The target was a DUF3768 domain-containing protein from Mesorhizobium: MSRALDGTVIKTRSLNDDLRIHRLGGSIVITSGISALGPSTVRDIISAITAFDGFTSENDPYGEHDCAVMTVSEMKIIWKIDYYDLSRRYHSPGPSDRNVTSRVMTIMRAGEY

The starting design was a minibinder of 76 residues: MKKKETEVFDLDIDSSSKSIEELKEEVLEILRKEGFSDAPANLLKVEENDKEIVFTFTFDDDDPDKEYLIIVFIKK

A model of the two together, with the target as the first chain:
Amino acid sequence: MSRALDGTVIKTRSLNDDLRIHRLGGSIVITSGISALGPSTVRDIISAITAFDGFTSENDPYGEHDCAVMTVSEMKIIWKIDYYDLSRRYHSPGPSDRNVTSRVMTIMRAGEY
Amino acid sequence: MKKKETEVFDLDIDSSSKSIEELKEEVLEILRKEGFSDAPANLLKVEENDKEIVFTFTFDDDDPDKEYLIIVFIKK
């Protein structure tokens, strides 16, 4: 496993925020537990993730904006962004480099984690 | 990534002056370019509200462990 080096955290955060807020530069995947809630609820969950601004030094100590636990309509969900290489078989060789990274945000119910 | 997960797309397609069938074909062309399957896609349902048109697709697959859904949102 390779960690992002110093000086790249801001770039990694920016790419993660692009995916979370603008749905750019990666894929959004929902688990069957989220899918079963129906398209209207799925849209509400995605909108809440887009609007999320609750990152703190305690829950996001590296500042990457790569995951959070949230409550949406009294339902506890988890979302997280994983960094894969372009084959999606291995970890990305450089998470701050979109040309070598397949970035995937997965949304799940807390009980599925 | 070929687990029992549903992929969600939010596509920027101009929906004005297009029929549901025209929008469906445009979405399917985009999905083919994304490499989602050579298998025929089946439209499972279309839902529409004041803000969006939502397509749900499944793909033909004989393996019951490969439930494969795609949800596509198109803004009106």

The site combined a target strand, Ser27 to Ile30, with a helical surface bearing Pro39, Val42 and Arg43. The binder's first strand paired with the target strand through backbone hydrogen bonds. Binder Glu47, Val54 and Phe73 lay against the helical surface, while binder Asp10 formed salt bridges with target Arg23 and Arg43, and binder Glu52 with Arg43. All structures and binding outcomes described here were computed, not measured.

## Design 1: Val8

Binder Val8, which rested against target Ile30 and shared a backbone hydrogen bond with target Ile28, was changed to Ala. The variant's predicted affinity was lower than that of the starting design, which was retained. No reliable binding pose emerged, probably because a lone methyl group could not cover Ile30 as the branched valine had.

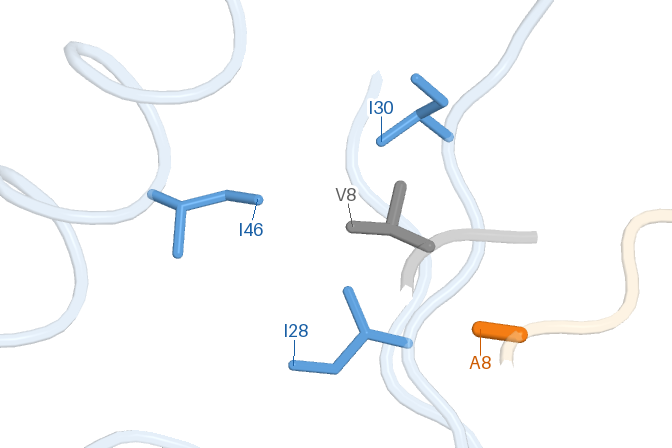
Val8 to Ala is laid onto the earlier pose, with the old side chain gray, the new one orange, and target Ile28, Ile30 and Ile46 blue. Each close-up shows one of several predicted models, with close polar atoms joined by dashes; the description keeps to bonds found in a majority of the models.

## Design 2: Ile71

Ile71 to Asn altered a residue in the binder's fourth strand that only grazed target Ile30 and Ser35. The computed verdict was reduced binding, and the mutation was dropped. The binder's placement became uncertain. Although the original contact was light, a polar amide may have been poorly suited to the neighborhood of Ile30, or to the binder's own sheet.

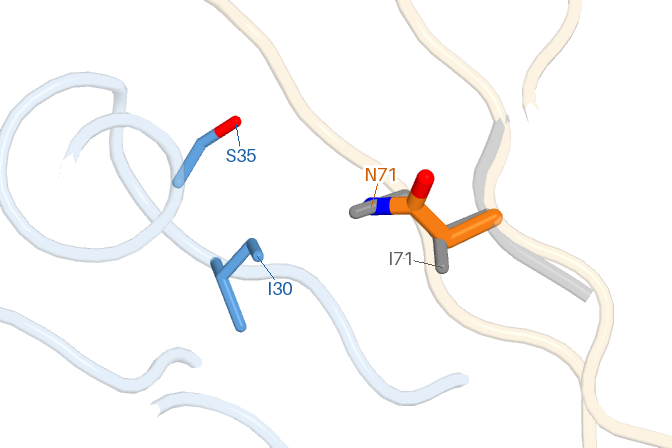
Ile71 to Asn is superimposed on the earlier pose beside target Ile30 and Ser35.

## Design 3: Met1 and Thr6

Met1 to Gly was combined with Thr6 to Ser. Binder Met1 had no lasting target contact, whereas Thr6 lay against target Ile30 and hydrogen-bonded to it, backbone to backbone. According to the prediction, the pair made the binder better at holding the target, and both were carried forward. Ser6 kept the same interactions and Gly1 added none, so the contacts did not explain the gain, and neither mutation could be credited alone.

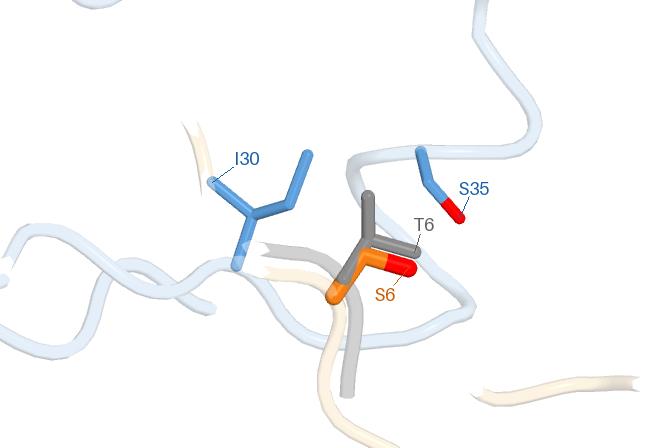
Thr6 to Ser is shown with target Ile30 and Ser35.

## Design 4: Ser6

Ser6 to Met replaced the binder's new serine, the strand partner of target Ile30. The variant was predicted to be a worse binder than the best design so far, and Ser6 stayed. The complex could not be modelled with confidence. Since both Ser and Thr had fitted here, the longer methionine may have crowded the paired strands.

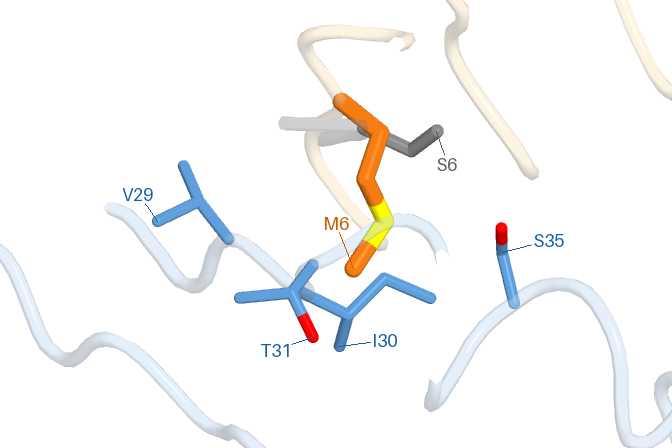
Ser6 to Met is laid onto the earlier pose near target Val29, Ile30, Thr31 and Ser35.

## Design 5: Glu47 and Phe73

Glu47 to Phe and Phe73 to Leu changed two binder residues that touched target Pro39, with Phe73 also reaching target Val42 and Arg43. Introducing them was predicted to lower binding greatly, and neither was kept. No dependable pose was found. Leucine may have covered the helix less well than a flat ring, or the added bulk at position 47 may have interfered.

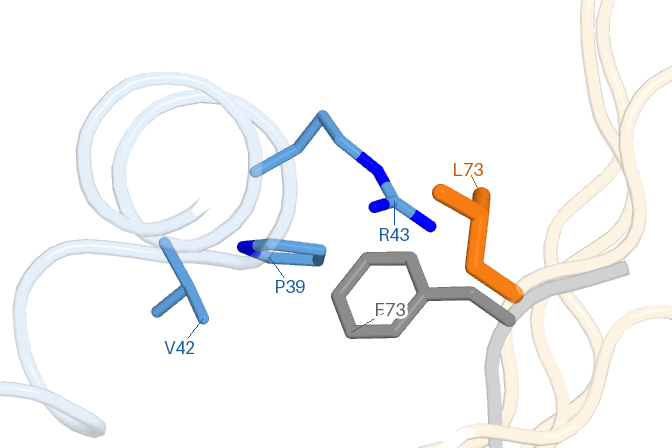
Phe73 to Leu is overlaid on the earlier pose with target Pro39, Val42 and Arg43.

## Design 6: Asp10 and Phe73

Asp10 to Asn was paired with Phe73 to Lys. Binder Asp10 had bridged target Arg23 and Arg43, and Phe73 had covered target Pro39, Val42 and Arg43. The modelled complex bound far less tightly than that of the best design so far, and the pair was discarded. Its geometry was uncertain, but removing a negative charge and adding a positive one beside two arginines probably replaced attraction with repulsion.

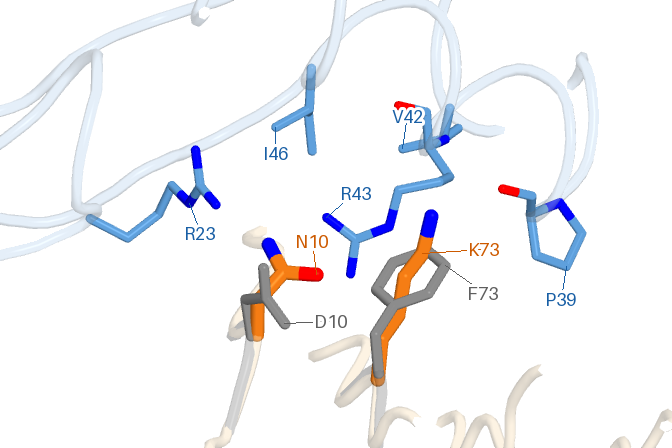
Asp10 to Asn and Phe73 to Lys are laid onto the earlier pose among target Arg23, Pro39, Val42, Arg43 and Ile46.

## Design 7: Phe73

Phe73 to Tyr added a hydroxyl to the binder ring lying over target Pro39, Val42 and Arg43. Predicted affinity was higher, and this became the best design so far. Tyr73 no longer made steady contact with Val42, but stayed against Pro39 and Arg43 and gained a hydrogen bond to the Pro39 backbone. That bond, made without giving up the aromatic surface, was the likely source of the gain.

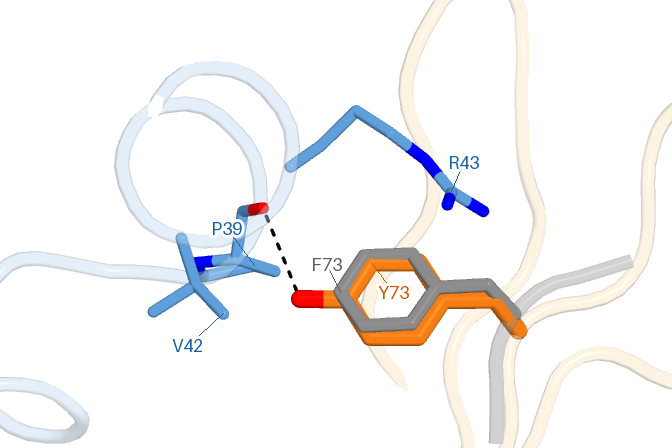
Phe73 to Tyr is shown against target Pro39, Val42 and Arg43.

## Design 8: Glu52

Glu52 to Asp shortened the acid in the binder's third strand that formed a salt bridge with target Arg43. The predicted verdict was improved binding, and the mutation was adopted. Asp52 preserved the bridge and, in this model, also nestled against the arginine. With one fewer rotatable bond, it may have held the charge in place at a smaller cost in flexibility.

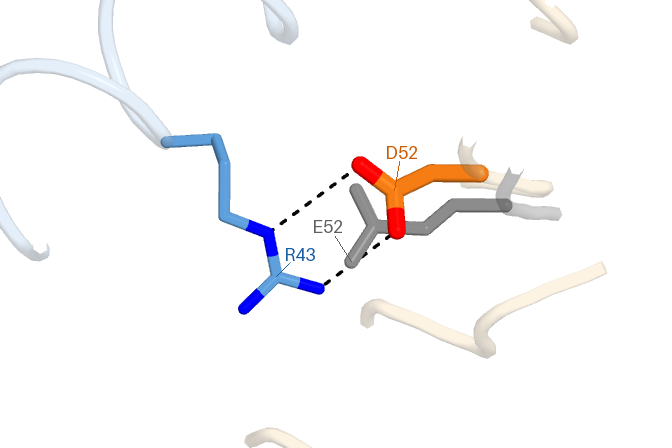
Glu52 to Asp appears beside target Arg43.

## Design 9: Ser6 and Asp52

Ser6 to Phe and Asp52 to Arg changed the binder's partners for target Ile30 and Arg43, respectively. According to the prediction, they made the binder much worse at holding the target, and both were rejected. No trustworthy pose remained. An arginine facing Arg43 would be repelled, and a ring at position 6 could crowd the strands, so either mutation might have been responsible.

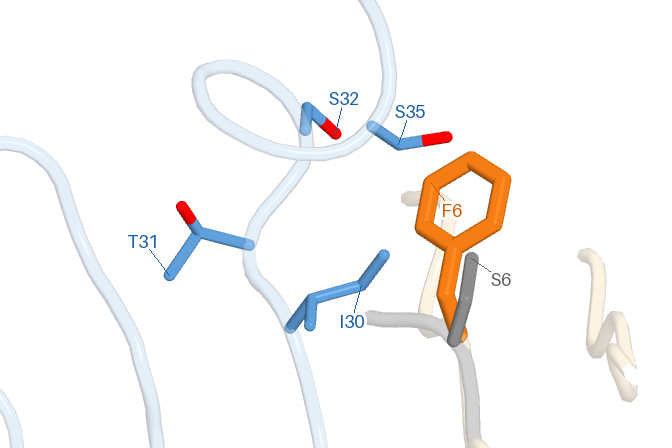
Ser6 to Phe is shown near target Ile30, Thr31, Ser32 and Ser35.

## Design 10: Glu7 and Ile71

Glu7 to Lys was made together with Ile71 to Thr. Binder Glu7 had touched and hydrogen-bonded to target Ser27, while Ile71 had brushed target Ile30 and Ser35. The variant was computed to be a far worse binder than the best design so far and was set aside. It could not be placed reliably. Lysine may have been repelled by nearby target Arg88, while threonine, like asparagine earlier, made position 71 more polar.

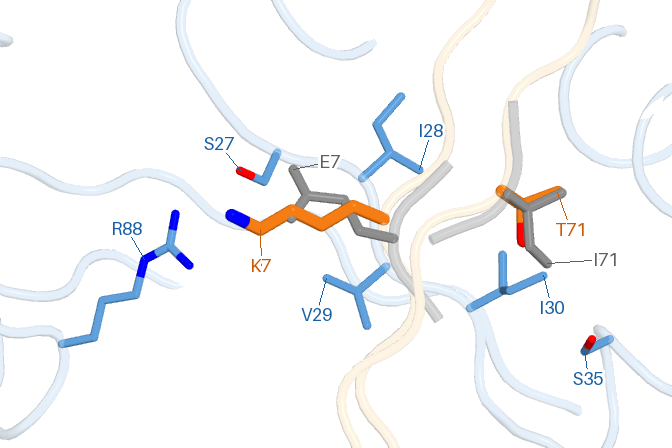
Glu7 to Lys and Ile71 to Thr are shown with target Ser27 through Ile30, Ser35 and Arg88.

## Design 11: Phe36

Phe36 to Tyr altered a binder loop residue with no stable target contact. Introducing it was predicted to leave binding about the same, and Phe36 was retained. The tyrosine also made no lasting contact, so its hydroxyl presumably had no partner on the target.

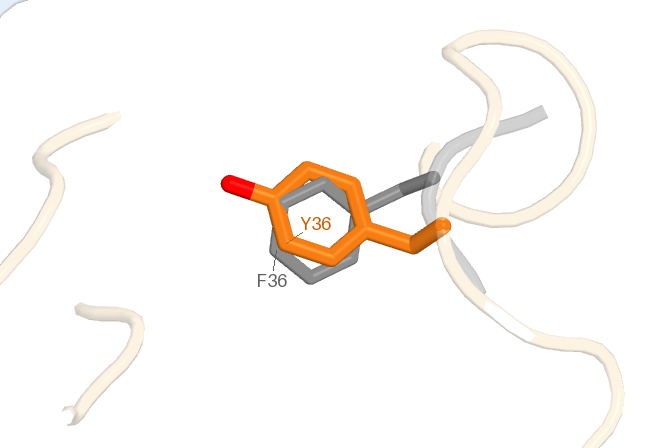
Phe36 to Tyr is shown with no target residue close enough to draw.

## Design 12: Glu7 and Ile71

Glu7 to Phe and Ile71 to Met replaced the binder's hydrogen-bond partner for target Ser27 and its light contact with target Ile30 and Ser35. The modelled complex bound more tightly, making this the best design so far. Phe7 lost the hydrogen bond but lay across target Ser27 and Val29, and Met71 skimmed the same residues as isoleucine had. Broader coverage of the strand or a better fit of the flexible, nonpolar methionine could have helped.

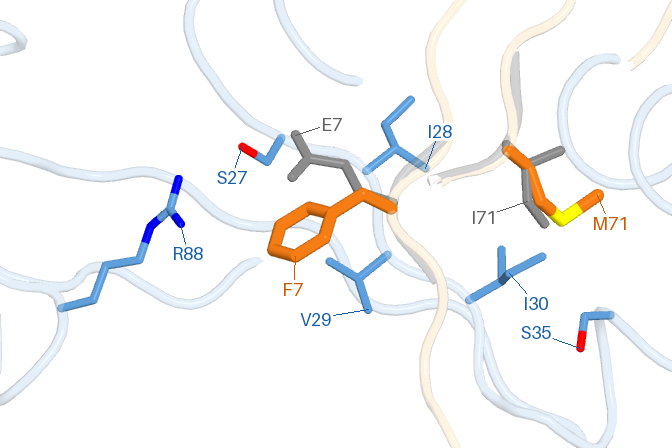
Glu7 to Phe and Ile71 to Met appear with target Ser27 through Ile30, Ser35 and Arg88.

## Design 13: Phe7 and Asp10

Phe7 to Glu removed the binder's ring from target Ser27 and Val29, while Asp10 to Glu lengthened the acid bridging target Arg23 and Arg43. Predicted affinity was similar, and neither mutation was kept. Glu7 touched both strand residues and regained its hydrogen bond to Ser27, Glu10 held both bridges, and binder Lys75 came near the like-charged Arg43. The ring thus seemed dispensable, hinting that Met71 had mattered in design 12, although the accompanying Glu10 left this unproven.

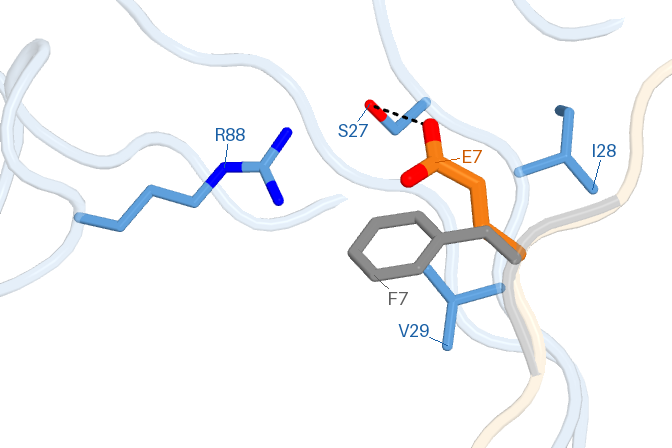
Phe7 to Glu is shown with target Ser27, Ile28, Val29 and Arg88.

## Design 14: Lys4 and Glu47

Lys4 to Arg was combined with Glu47 to Lys. Binder Lys4 had made glancing contact with target Thr31 and Ser32, and Glu47 had leaned on target Pro39. The computed verdict was sharply reduced binding, and the pair was dropped. No convincing pose was obtained. Charge reversal at position 47 was the more drastic change and might have been unfavorable near an arginine-bearing helix, but it was not tested alone.

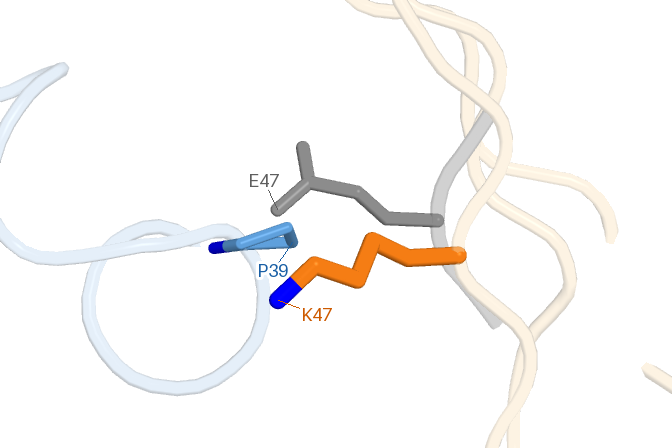
Glu47 to Lys appears beside target Pro39.

## Design 15: Ser15

Ser15 to Val changed a binder loop residue that did not steadily engage the target. According to the prediction, the binder was no better or worse at holding the target, so Ser15 stayed. Valine likewise found no partner, suggesting that added nonpolar surface here had nothing on the target to cover.

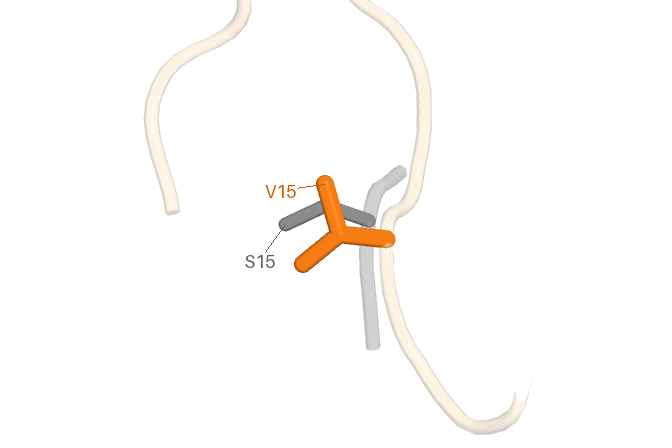
Ser15 to Val is shown with no target residue in drawing range.

## Design 16: Lys4 and Asp10

Lys4 to Leu and Asp10 to Glu altered the binder residues that grazed target Thr31 and Ser32 and bridged target Arg23 and Arg43, respectively. The variant was predicted to be about as good a binder as the best design so far and was not adopted. Leu4 kept the faint contacts, while Glu10 bridged only Arg43, suggesting that the link to Arg23 was not essential.

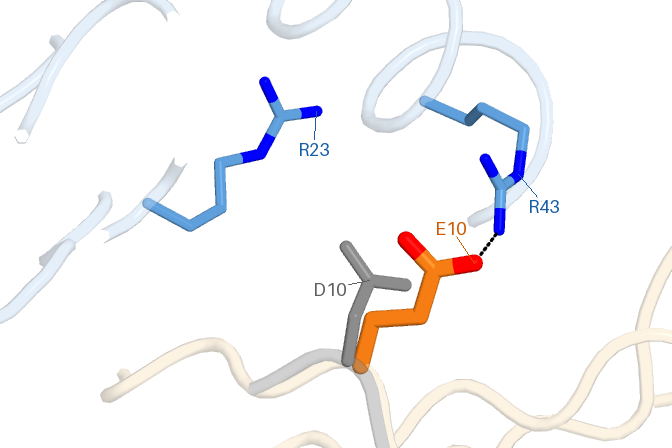
Asp10 to Glu is shown with target Arg23 and Arg43.

## Design 17: Phe7 and Asp10

Phe7 to Tyr accompanied Asp10 to Glu. Binder Phe7 had covered target Ser27 and Val29, and Asp10 had paired with target Arg23 and Arg43. Introducing both was expected to leave binding essentially unchanged, and neither was carried forward. Tyr7 kept the ring's contacts and hydrogen-bonded to target Arg88, while Glu10 bridged only Arg43. The new bond may have gained little in competition with water, or been offset by the lost bridge.

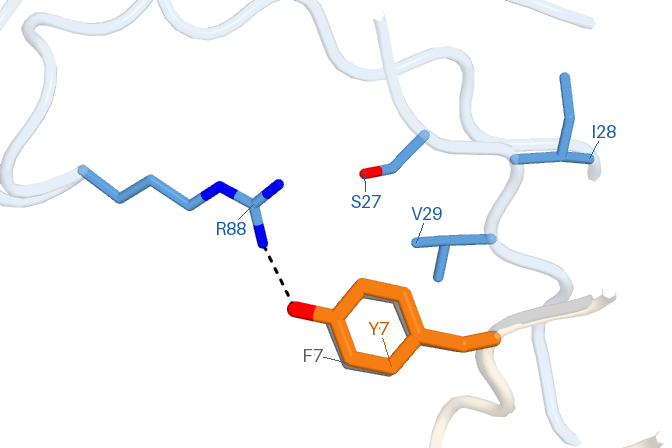
Phe7 to Tyr appears with target Ser27, Ile28, Val29 and Arg88.

## Design 18: Lys4

Lys4 to Leu was made alone, where the binder lightly met target Thr31 and Ser32. The modelled complex bound about as tightly as that of the best design so far, which was retained. Leucine made the same marginal contacts, implying that the lysine's charge contributed little.

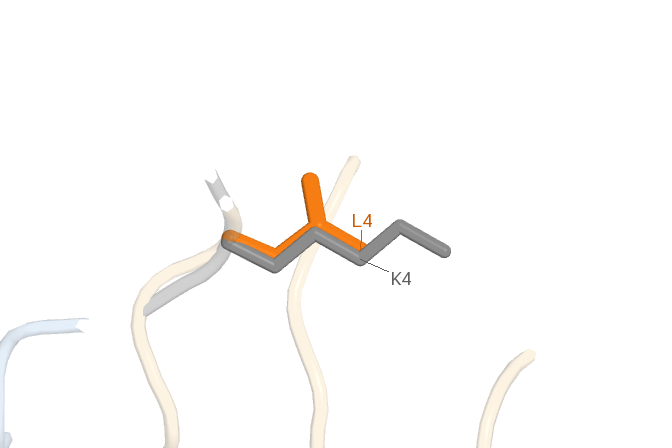
Lys4 to Leu is shown with no target residue near enough to include.

## Design 19: Leu69

Leu69 to His changed a residue in the binder's fourth strand that had no persistent target contact. Predicted affinity was lower, and Leu69 was kept. His69 made no steady contact either, so the interface did not explain the loss. A polar ring may have disturbed the binder's own packing.

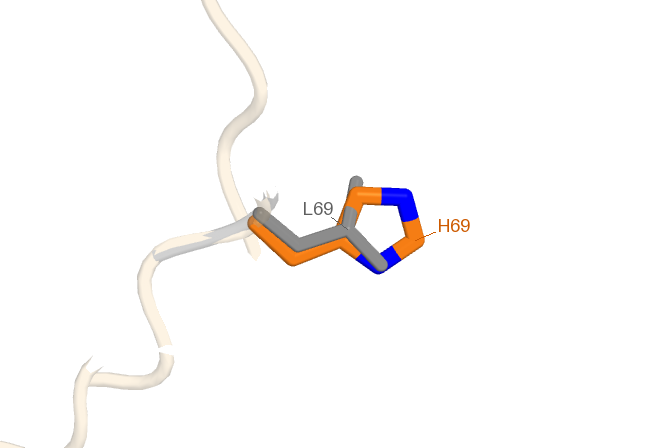
Leu69 to His is shown with no target residue close enough to draw.

## The final design

The best design overall was design 12: GKKKESFVFDLDIDSSSKSIEELKEEVLEILRKEGFSDAPANLLKVEENDKDIVFTFTFDDDDPDKEYLIMVYIKK

It carried Met1 to Gly, Thr6 to Ser, Glu7 to Phe, Glu52 to Asp, Ile71 to Met and Phe73 to Tyr, and its predicted binding was far better than that of the starting design, with a confidently modelled interface.

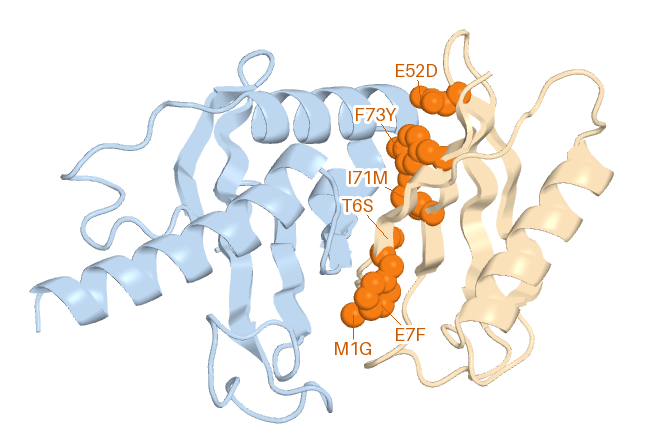
The final complex shows the target in pale blue and the binder in pale orange, with side chains that differ from the start as orange spheres.

Along the target strand, the predictions favored backbone pairing of binder positions 6 and 8 with target Ile30 and Ile28, using a small residue such as Ser at 6 and Val rather than Ala at 8. Binder position 7 accepted Phe, Tyr or Glu, while 69 and 71 did best with nonpolar side chains. Against target Pro39 and Arg43, the predictions favored Tyr at binder position 73, Asp at 52 and either acid at 10, with Glu47 and Val54 left in contact with the proline.

The predictions argued against bulk at binder position 6 and polar residues at 69 or 71. They also disfavored losing the ring at 73 and placing positive charge at 7, 47, 52 or 73, although these changes were seen only in paired mutations.